Biochemist: The target is Peptidase M20 from Flavobacteriales: MEIPDKLKFEYLLSLDNHIETKGIDNRKETMKKIFEITKKIADLGFGEKDIHGITTDEEVYIKYEKWRKANNV

The starting nanobody, numbered sequentially along its chain, is: QVQLQESGGGLVQAGGSLRLSCAASGSTFNIPEMGWYRQAPGKEREFVAAILIGGRTNYADSVKGRFTISRDNAKNTVYLQMNSLKPEDTAVYYCAVFKSFGDAQLYWGQGTQVTVSS

Here is the predicted structure of the unmutated complex.
């Protein structure tokens, strides 16, 4: 059983937005978004290794970039 | 409660290098993000570099190409390799972490002074 693709994409987007944010207060807000997504993934029964695996999966990144274009994000 | 201890600061000539270290203790396992910030006298504290647990990094424009952030997840330690130092890099450098999910607060070290002489 895998993490739903939409949650994988939302996770990757939240990381991109956060890491590119440089203001201290703004970084707190973008970190909150990451935490919201990881909680959704955890509530489905997945662990930290599963979440980490999203960032190391080349096929996920290819789908993610297509998803970004389709959703104008 | 997480405790952060910076080390590696000091006085260095322009063009020189320093390597900062920051060890986190009493922390939760798998700290989501570790980073470096700096504050020069009379200025606001500013972002220098951050590294996520998955290895993604970013840098302030003023340090790109000169500074490299890295982390050792087993030791909960973050490093900042600072090359080609300029007098403008003079500041107190602070280690900071986001220590866990559900707590989007930065936890700060006490800072280490870096002074770059011309």
């Amino acid at each position: 059983m895998e993490i739903p693709d939409k949650l994988k994409f939302e996770y990757l987007l939240s990381l991109d937005n956060h890491i590119e944010t440089k203001g201290i207060d703004n970084r707190k807000e973008t970190m909150k978004k990451i935490f919201e997504i990881t909680k959704k993934i955890a509530d489905l029964g997945f662990g930290e290794k599963d979440i980490h695996g999203i960032t190391t999966d080349e096929e996920v990144y290819i789908k993610y970039e297509k998803w970004r274009k389709a959703n104008n994000v | 409660q997480v405790q952060l201890q910076e080390s590696g600061g000091g006085l260095v000539q322009a063009g020189g290098s320093l390597r900062l270290s920051c060890a986190a203790s009493g922390s939760t396992f798998n700290i989501p993000e570790m980073g470096w910030y700096r504050q020069a006298p009379g200025k606001e504290r500013e972002f220098v570099a951050a590294i996520l647990i998955g290895g993604r990094t970013n840098y302030a424009d003023s340090v790109k190409g000169r500074f490299t952030i890295s982390r050792d997840n087993a030791k909960n330690t973050v490093y900042l390799q600072m090359n080609s130092l300029k007098p403008e890099d003079t500041a107190v450098y602070y280690c900071a972490v986001f220590k866990s999910f559900g707590d989007a607060q930065l936890y700060w070290g006490q800072g280490t002074q870096v002074t770059v002489s011309s």

Structural biologist: All structures and binding effects here are computed predictions, not experimental findings.

Biochemist: The binder's G102, in CDR3, only grazes target F35. What is the expected binding outcome of G102S?

Structural biologist: Probably unchanged binding. Serine also just grazes that residue, so there seems to be room for a small side chain. Binder F101 gains packing against target Y11 and a backbone hydrogen bond to target T38, without evident benefit. The parent sequence, our best so far, stays.

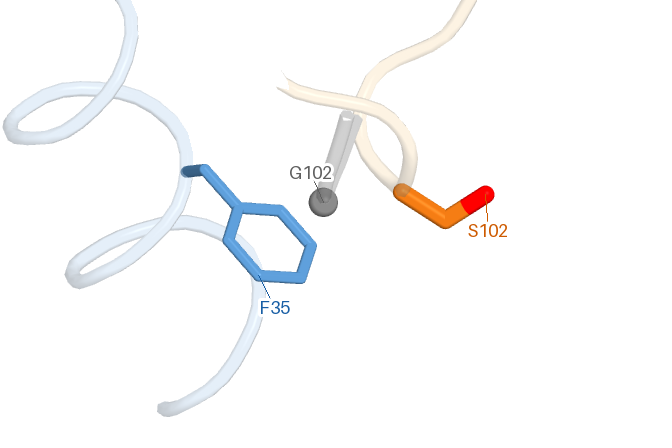
G102S near target F35, with the old binder laid onto the new pose, the old side chain gray, the new one orange and target residues blue. These views use one predicted model apiece and draw its polar contacts as dashes; the text follows the consensus of the predictions, so the two can differ.

Biochemist: In CDR2, N58 rests against target I19 and hydrogen-bonds to its backbone. Is N58W an upgrade over the parent sequence?

Structural biologist: No, it's a large predicted downgrade, and the model cannot place the binder reliably. The bulky indole probably cannot fit where the small amide meets the target's backbone.

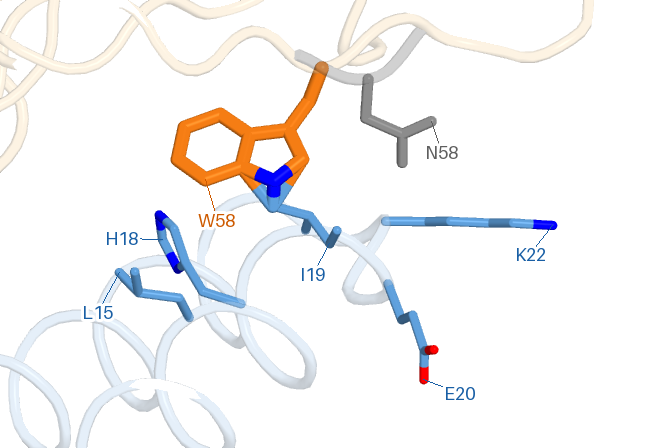
N58W with target L15, H18, I19, E20 and K22.

Biochemist: Binder N30 in CDR1 hydrogen-bonds to target E48, T57 in CDR2 brushes target I19, and F98 in CDR3 lies against target H18, R27, K28 and M31. Does N30V+T57P+F98D bind more poorly, as my colleague thinks?

Structural biologist: Yes, predicted binding is weaker, and the pose is uncertain. Putting a charge in place of a well-packed ring could be costly, but this design cannot separate the three mutations.

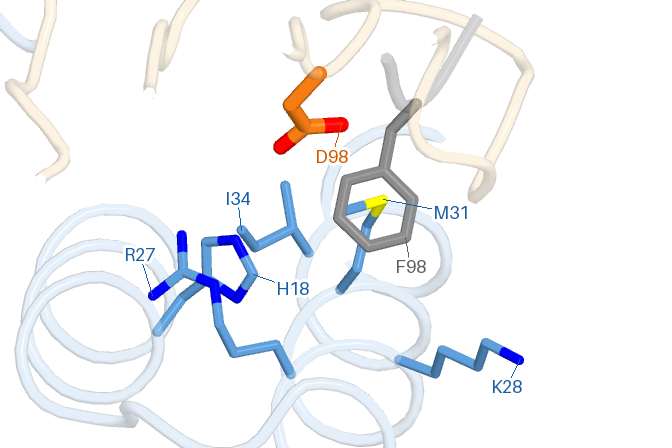
F98D with target H18, R27, K28, M31 and I34.

Biochemist: P32 in CDR1 makes no consistent contact with the target. Summarise the binding consequence of P32K.

Structural biologist: Essentially unaltered binding is predicted. The lysine only skims target F35 and E48, apparently too loosely to matter, although binder R56 gains contact with target I19. The mutation is not kept.

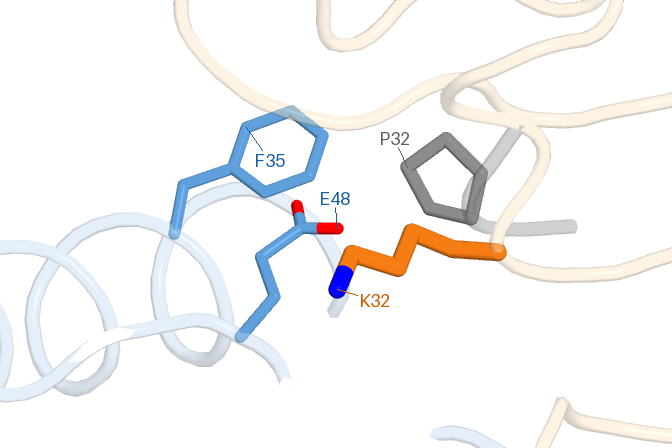
P32K with target F35 and E48.

Biochemist: R56 in CDR2 forms a salt bridge with target D16. In what direction, if any, would R56I move binding?

Structural biologist: It stays put in the prediction. Isoleucine settles against target I19, and binder K64 no longer sits near the like charge of target K22. Those changes may offset the lost salt bridge. The parent sequence stands.

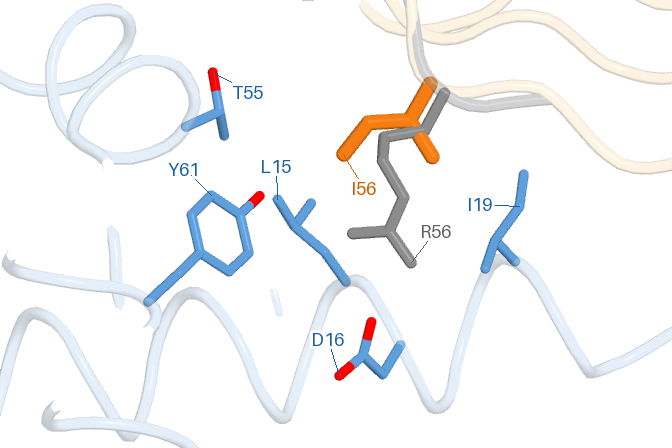
R56I with target L15, D16, I19, T55 and Y61.

Biochemist: Y59 in CDR2 hydrogen-bonds through its backbone to target K22. Would you expect Y59K to help the binder engage?

Structural biologist: No, modelled engagement seems unaffected. The new lysine makes only glancing contact with target K22, suggesting that neither the ring nor that hydrogen bond is essential. Tyrosine stays.

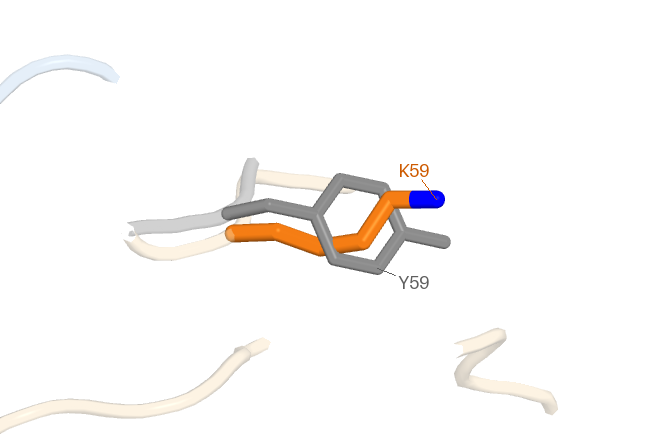
Y59K, with no target residue close enough to be drawn.

Biochemist: E33 in CDR1 has a hydrogen bond to target H18 and a salt bridge with target R27. What is the expected outcome of E33Q?

Structural biologist: Probably diminished binding. The binder takes a different predicted pose, with glutamine against target L15 and I19 and hydrogen-bonded to target D16. The neutral amide may favor new partners at the expense of the overall fit.

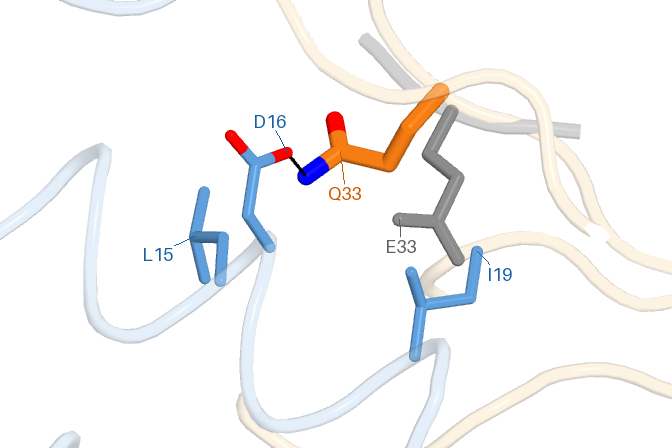
E33Q with target L15, D16 and I19, the old binder laid onto the new pose.

Biochemist: E33L replaces the same partner of target H18 and R27. Is it an upgrade over the parent sequence?

Structural biologist: No, it's predicted to be a sideways move, and is not kept. Leucine leans on target H18 and the pose shifts. Binder F29 gains packing against target E48, K49 and H52, while some contacts with target K22 and I24 go. The salt bridge thus looks replaceable, and lost charge alone cannot explain the glutamine result.

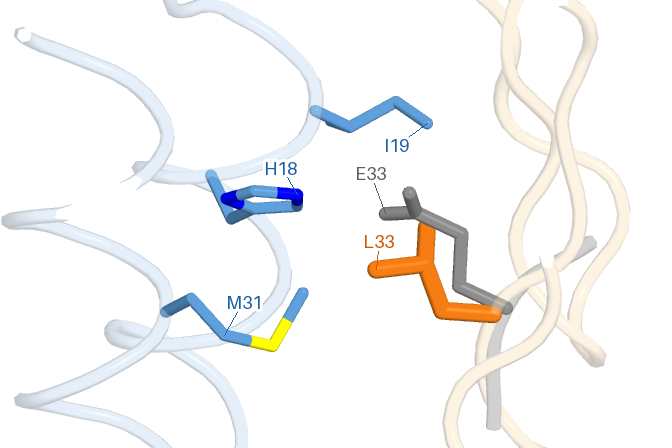
E33L with target H18, I19 and M31, the old binder laid onto the new pose.

Biochemist: N58D alters the binder's amide that bonds to the backbone of target I19. My colleague expects poorer binding. What is your opinion?

Structural biologist: The prediction agrees: much poorer, with no dependable pose. Aspartate is about the size of asparagine, but it is charged and cannot donate a hydrogen bond. I infer that this site needs the amide's chemistry as well as its size.

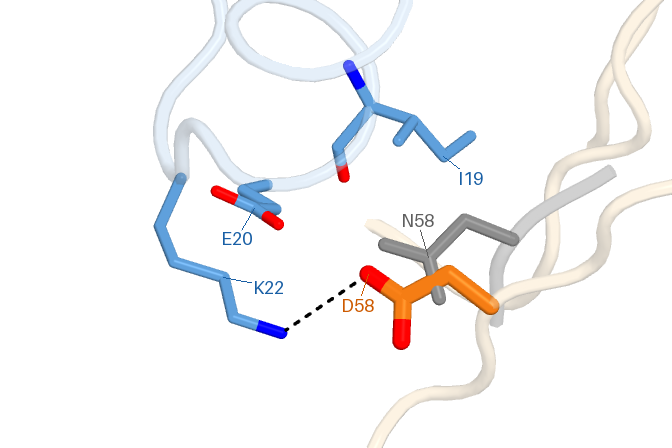
N58D with target I19, E20 and K22.

Biochemist: A104 in CDR3 sits against target M31, K32 and F35. How would you summarise A104G?

Structural biologist: Greatly enhanced predicted binding, making this the new parent sequence. Glycine only brushes target F35, while binder F29 gains packing against target E48, K49 and H52. Binder Y59 loses its bond to target K22, and binder F98 its contact with target H18. Glycine may let the loop settle differently, but the contacts don't explain so large a gain: E33L gives F29 the same partners without benefit.

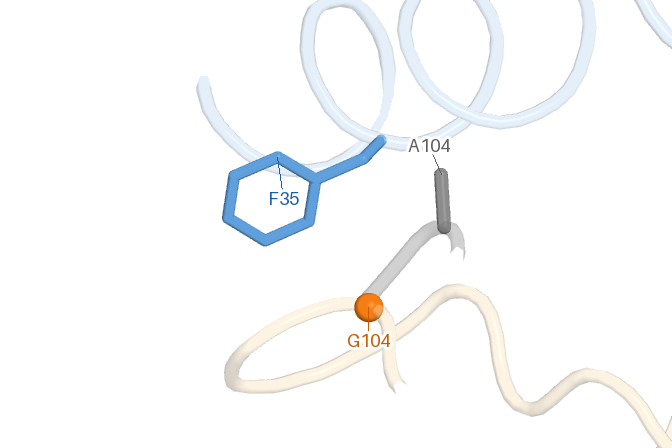
A104G with target F35, the old binder laid onto the new pose.

Biochemist: In this parent sequence, F101 of CDR3 nestles among target A42, G47, E48 and I51. Which way would F101H move binding?

Structural biologist: Downward, in the model. Of those partners, histidine keeps only E48. Binder S100 gains contact with target Y11, while binder N30 loses its packing against target E48. The smaller, more polar ring probably fills this largely nonpolar patch less well.

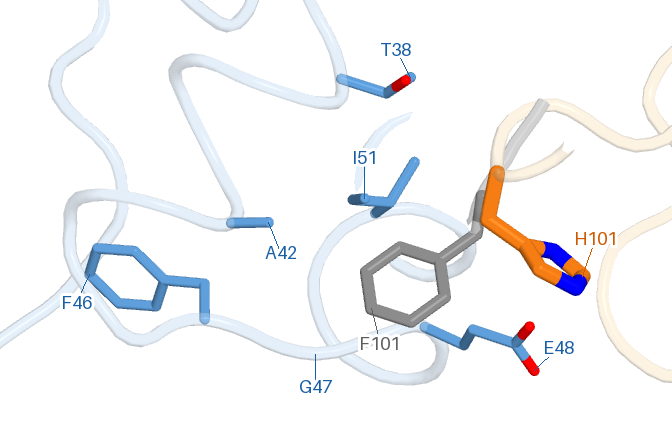
F101H with target T38, A42, F46, G47, E48 and I51.

Biochemist: F29 in CDR1 contacts target E48, K49 and H52. In CDR3, G104 grazes target F35 and L106 lies on target M31. Would F29S+G104A+L106E help engagement?

Structural biologist: Yes, it's predicted to help, and this design becomes the parent sequence. Serine hydrogen-bonds to target E48, the restored alanine meets target F35, and glutamate still lies on target M31. Binder Y59 and F98 recover their lost contacts, and binder E33 moves its packing from target H18 to I19. No single mutation can take the credit, but glycine at binder position 104 is evidently dispensable in this combination.

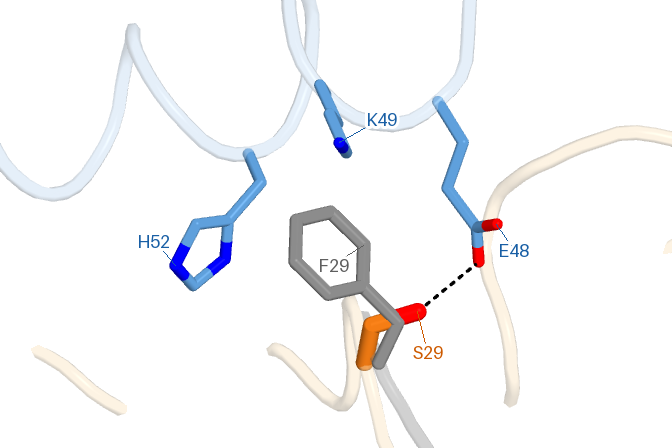
F29S with target E48, K49 and H52.

Biochemist: G102 in CDR3 now has no persistent target contact. What outcome do you expect from G102L?

Structural biologist: Greatly diminished binding is expected. Leucine finds no lasting partner either, so contacts don't explain it. Since serine is tolerated in the starting design, a bulky side chain may disturb the loop's shape.

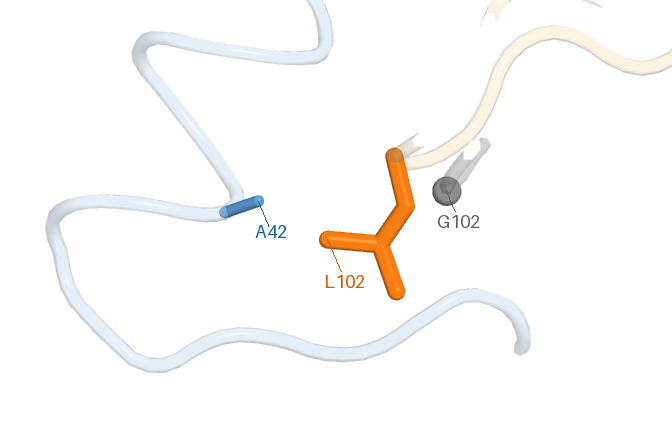
G102L with target A42.

Biochemist: Binder N58 holds the backbone of target I19. In CDR3, F98 touches target H18, M31, I34 and F35, and F101 touches target G47, E48 and I51. Is N58R+F98Y+F101E an upgrade?

Structural biologist: No, it's a steep predicted downgrade, with no trustworthy placement of the binder. Arginine may crowd the asparagine's site, and glutamate may be repelled by target E48. The tyrosine's own effect cannot be read from this design.

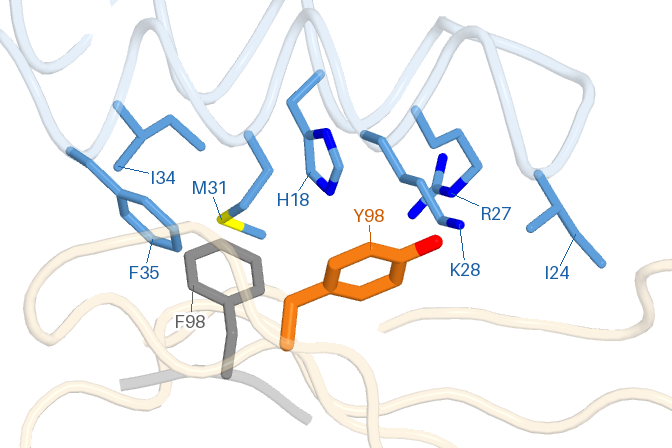
F98Y with target H18, I24, R27, K28, M31, I34 and F35.

Biochemist: F101K replaces the binder's ring beside target G47, E48 and I51. Is it true, as my colleague suspects, that it binds more poorly?

Structural biologist: Yes, far more poorly in the prediction. Lysine makes no stable contact, even with the acidic target E48. The pose shifts: binder P32 trades target L15 for M31 and I34, and binder I53 leaves target T55. As with histidine, the likely cost is lost hydrophobic packing.

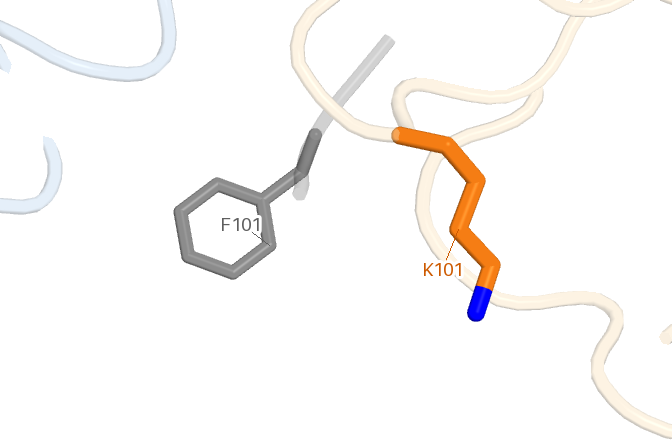
F101K, with the old binder laid onto the new pose and no target residue close enough to be drawn.

Biochemist: Take binder N58 again, with its packing and hydrogen bond at target I19. Summarise the consequence of N58H.

Structural biologist: Sharply reduced predicted binding. Histidine touches target D16 and I19 but lacks the backbone hydrogen bond. In the shifted pose, binder F47 and A50 reach target I19, while binder E33 loses its bonds to target H18 and R27. Like the other replacements, histidine seems unable to reproduce asparagine's bonding geometry.

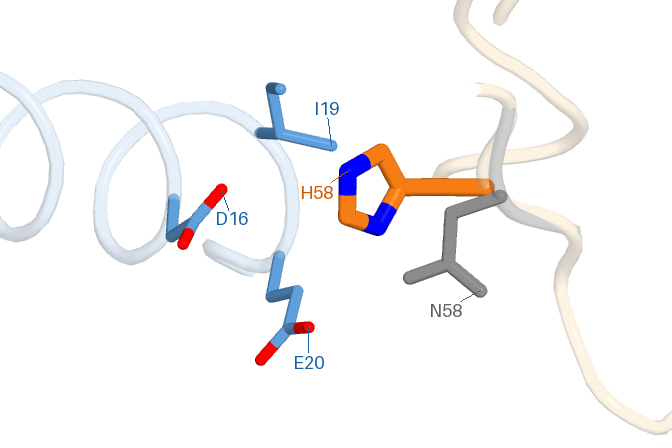
N58H with target D16, I19 and E20, the old binder laid onto the new pose.

Biochemist: G54 in CDR2 lightly touches target Y61. In what direction, if any, would G54R move binding?

Structural biologist: Upward, by the prediction, so it joins the parent sequence. Arginine hydrogen-bonds to the backbone of target T55, forms a salt bridge with target E58 and lies against target Y61. Binder S100 also gains packing with target Y11. The long, positive side chain appears to reach partners that glycine cannot.

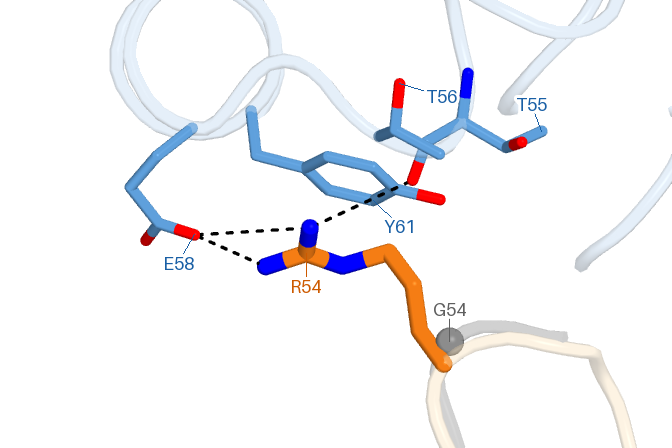
G54R with target T55, T56, E58 and Y61.

Biochemist: With that arginine engaging target T55, E58 and Y61, would you expect R54L to help?

Structural biologist: No, it's expected to hinder engagement. Leucine only rests against target T55, and binder N30 loses contact with target H52. This suggests that arginine contributes through charge, hydrogen bonding and reach, which nonpolar bulk does not replace.

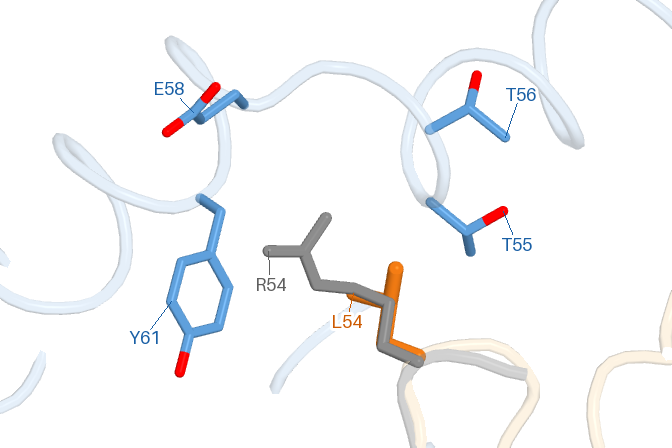
R54L with target T55, T56, E58 and Y61.

Biochemist: Which design is best overall?

Structural biologist: The one carrying F29S+G54R+L106E, with position 104 back at alanine. It is predicted to bind far better than the starting nanobody, and its interface is modelled with confidence: QVQLQESGGGLVQAGGSLRLSCAASGSTSNIPEMGWYRQAPGKEREFVAAILIRGRTNYADSVKGRFTISRDNAKNTVYLQMNSLKPEDTAVYYCAVFKSFGDAQEYWGQGTQVTVSS

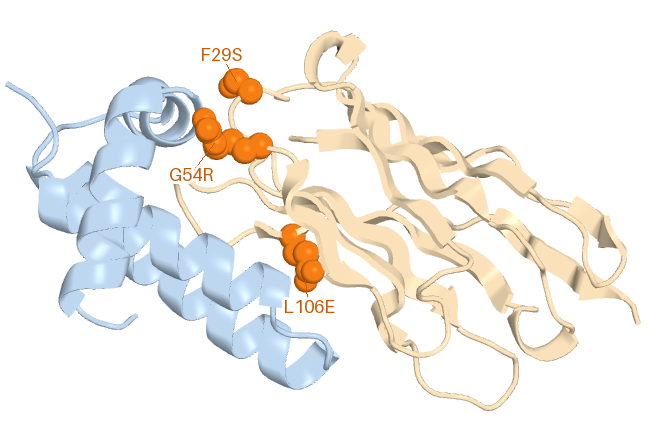
The final complex, with the target pale blue, the binder pale orange and side chains that differ from the start as orange spheres.

Biochemist: So what does this target want from a binder?

Structural biologist: The predictions most clearly favor three binder residues: asparagine at 58, bonding to the backbone of target I19; phenylalanine at 101, against target A42, G47, E48 and I51; and arginine at 54, reaching target T55, E58 and Y61.

Around them, binder F98 covers target H18, M31, I34 and F35, although no mutation tests it alone. Binder E33 pairs with target H18 and R27, with leucine a comparable alternative in the starting design. The nanobody's framework residues Y37, R45, F47 and D61 meet the patch formed by target K22, I24 and R27, but their importance is untested. Binder S29 and E106 are supported only as part of a combination, while positions 32, 56 and 59 each tolerate the one replacement tried.

On the binder, the predictions argue against replacing N58, even with similarly sized aspartate, and against polar or charged residues at 101, glutamine at 33, and leucine in place of R54. They also favor keeping position 102 small, even though it hardly meets the target.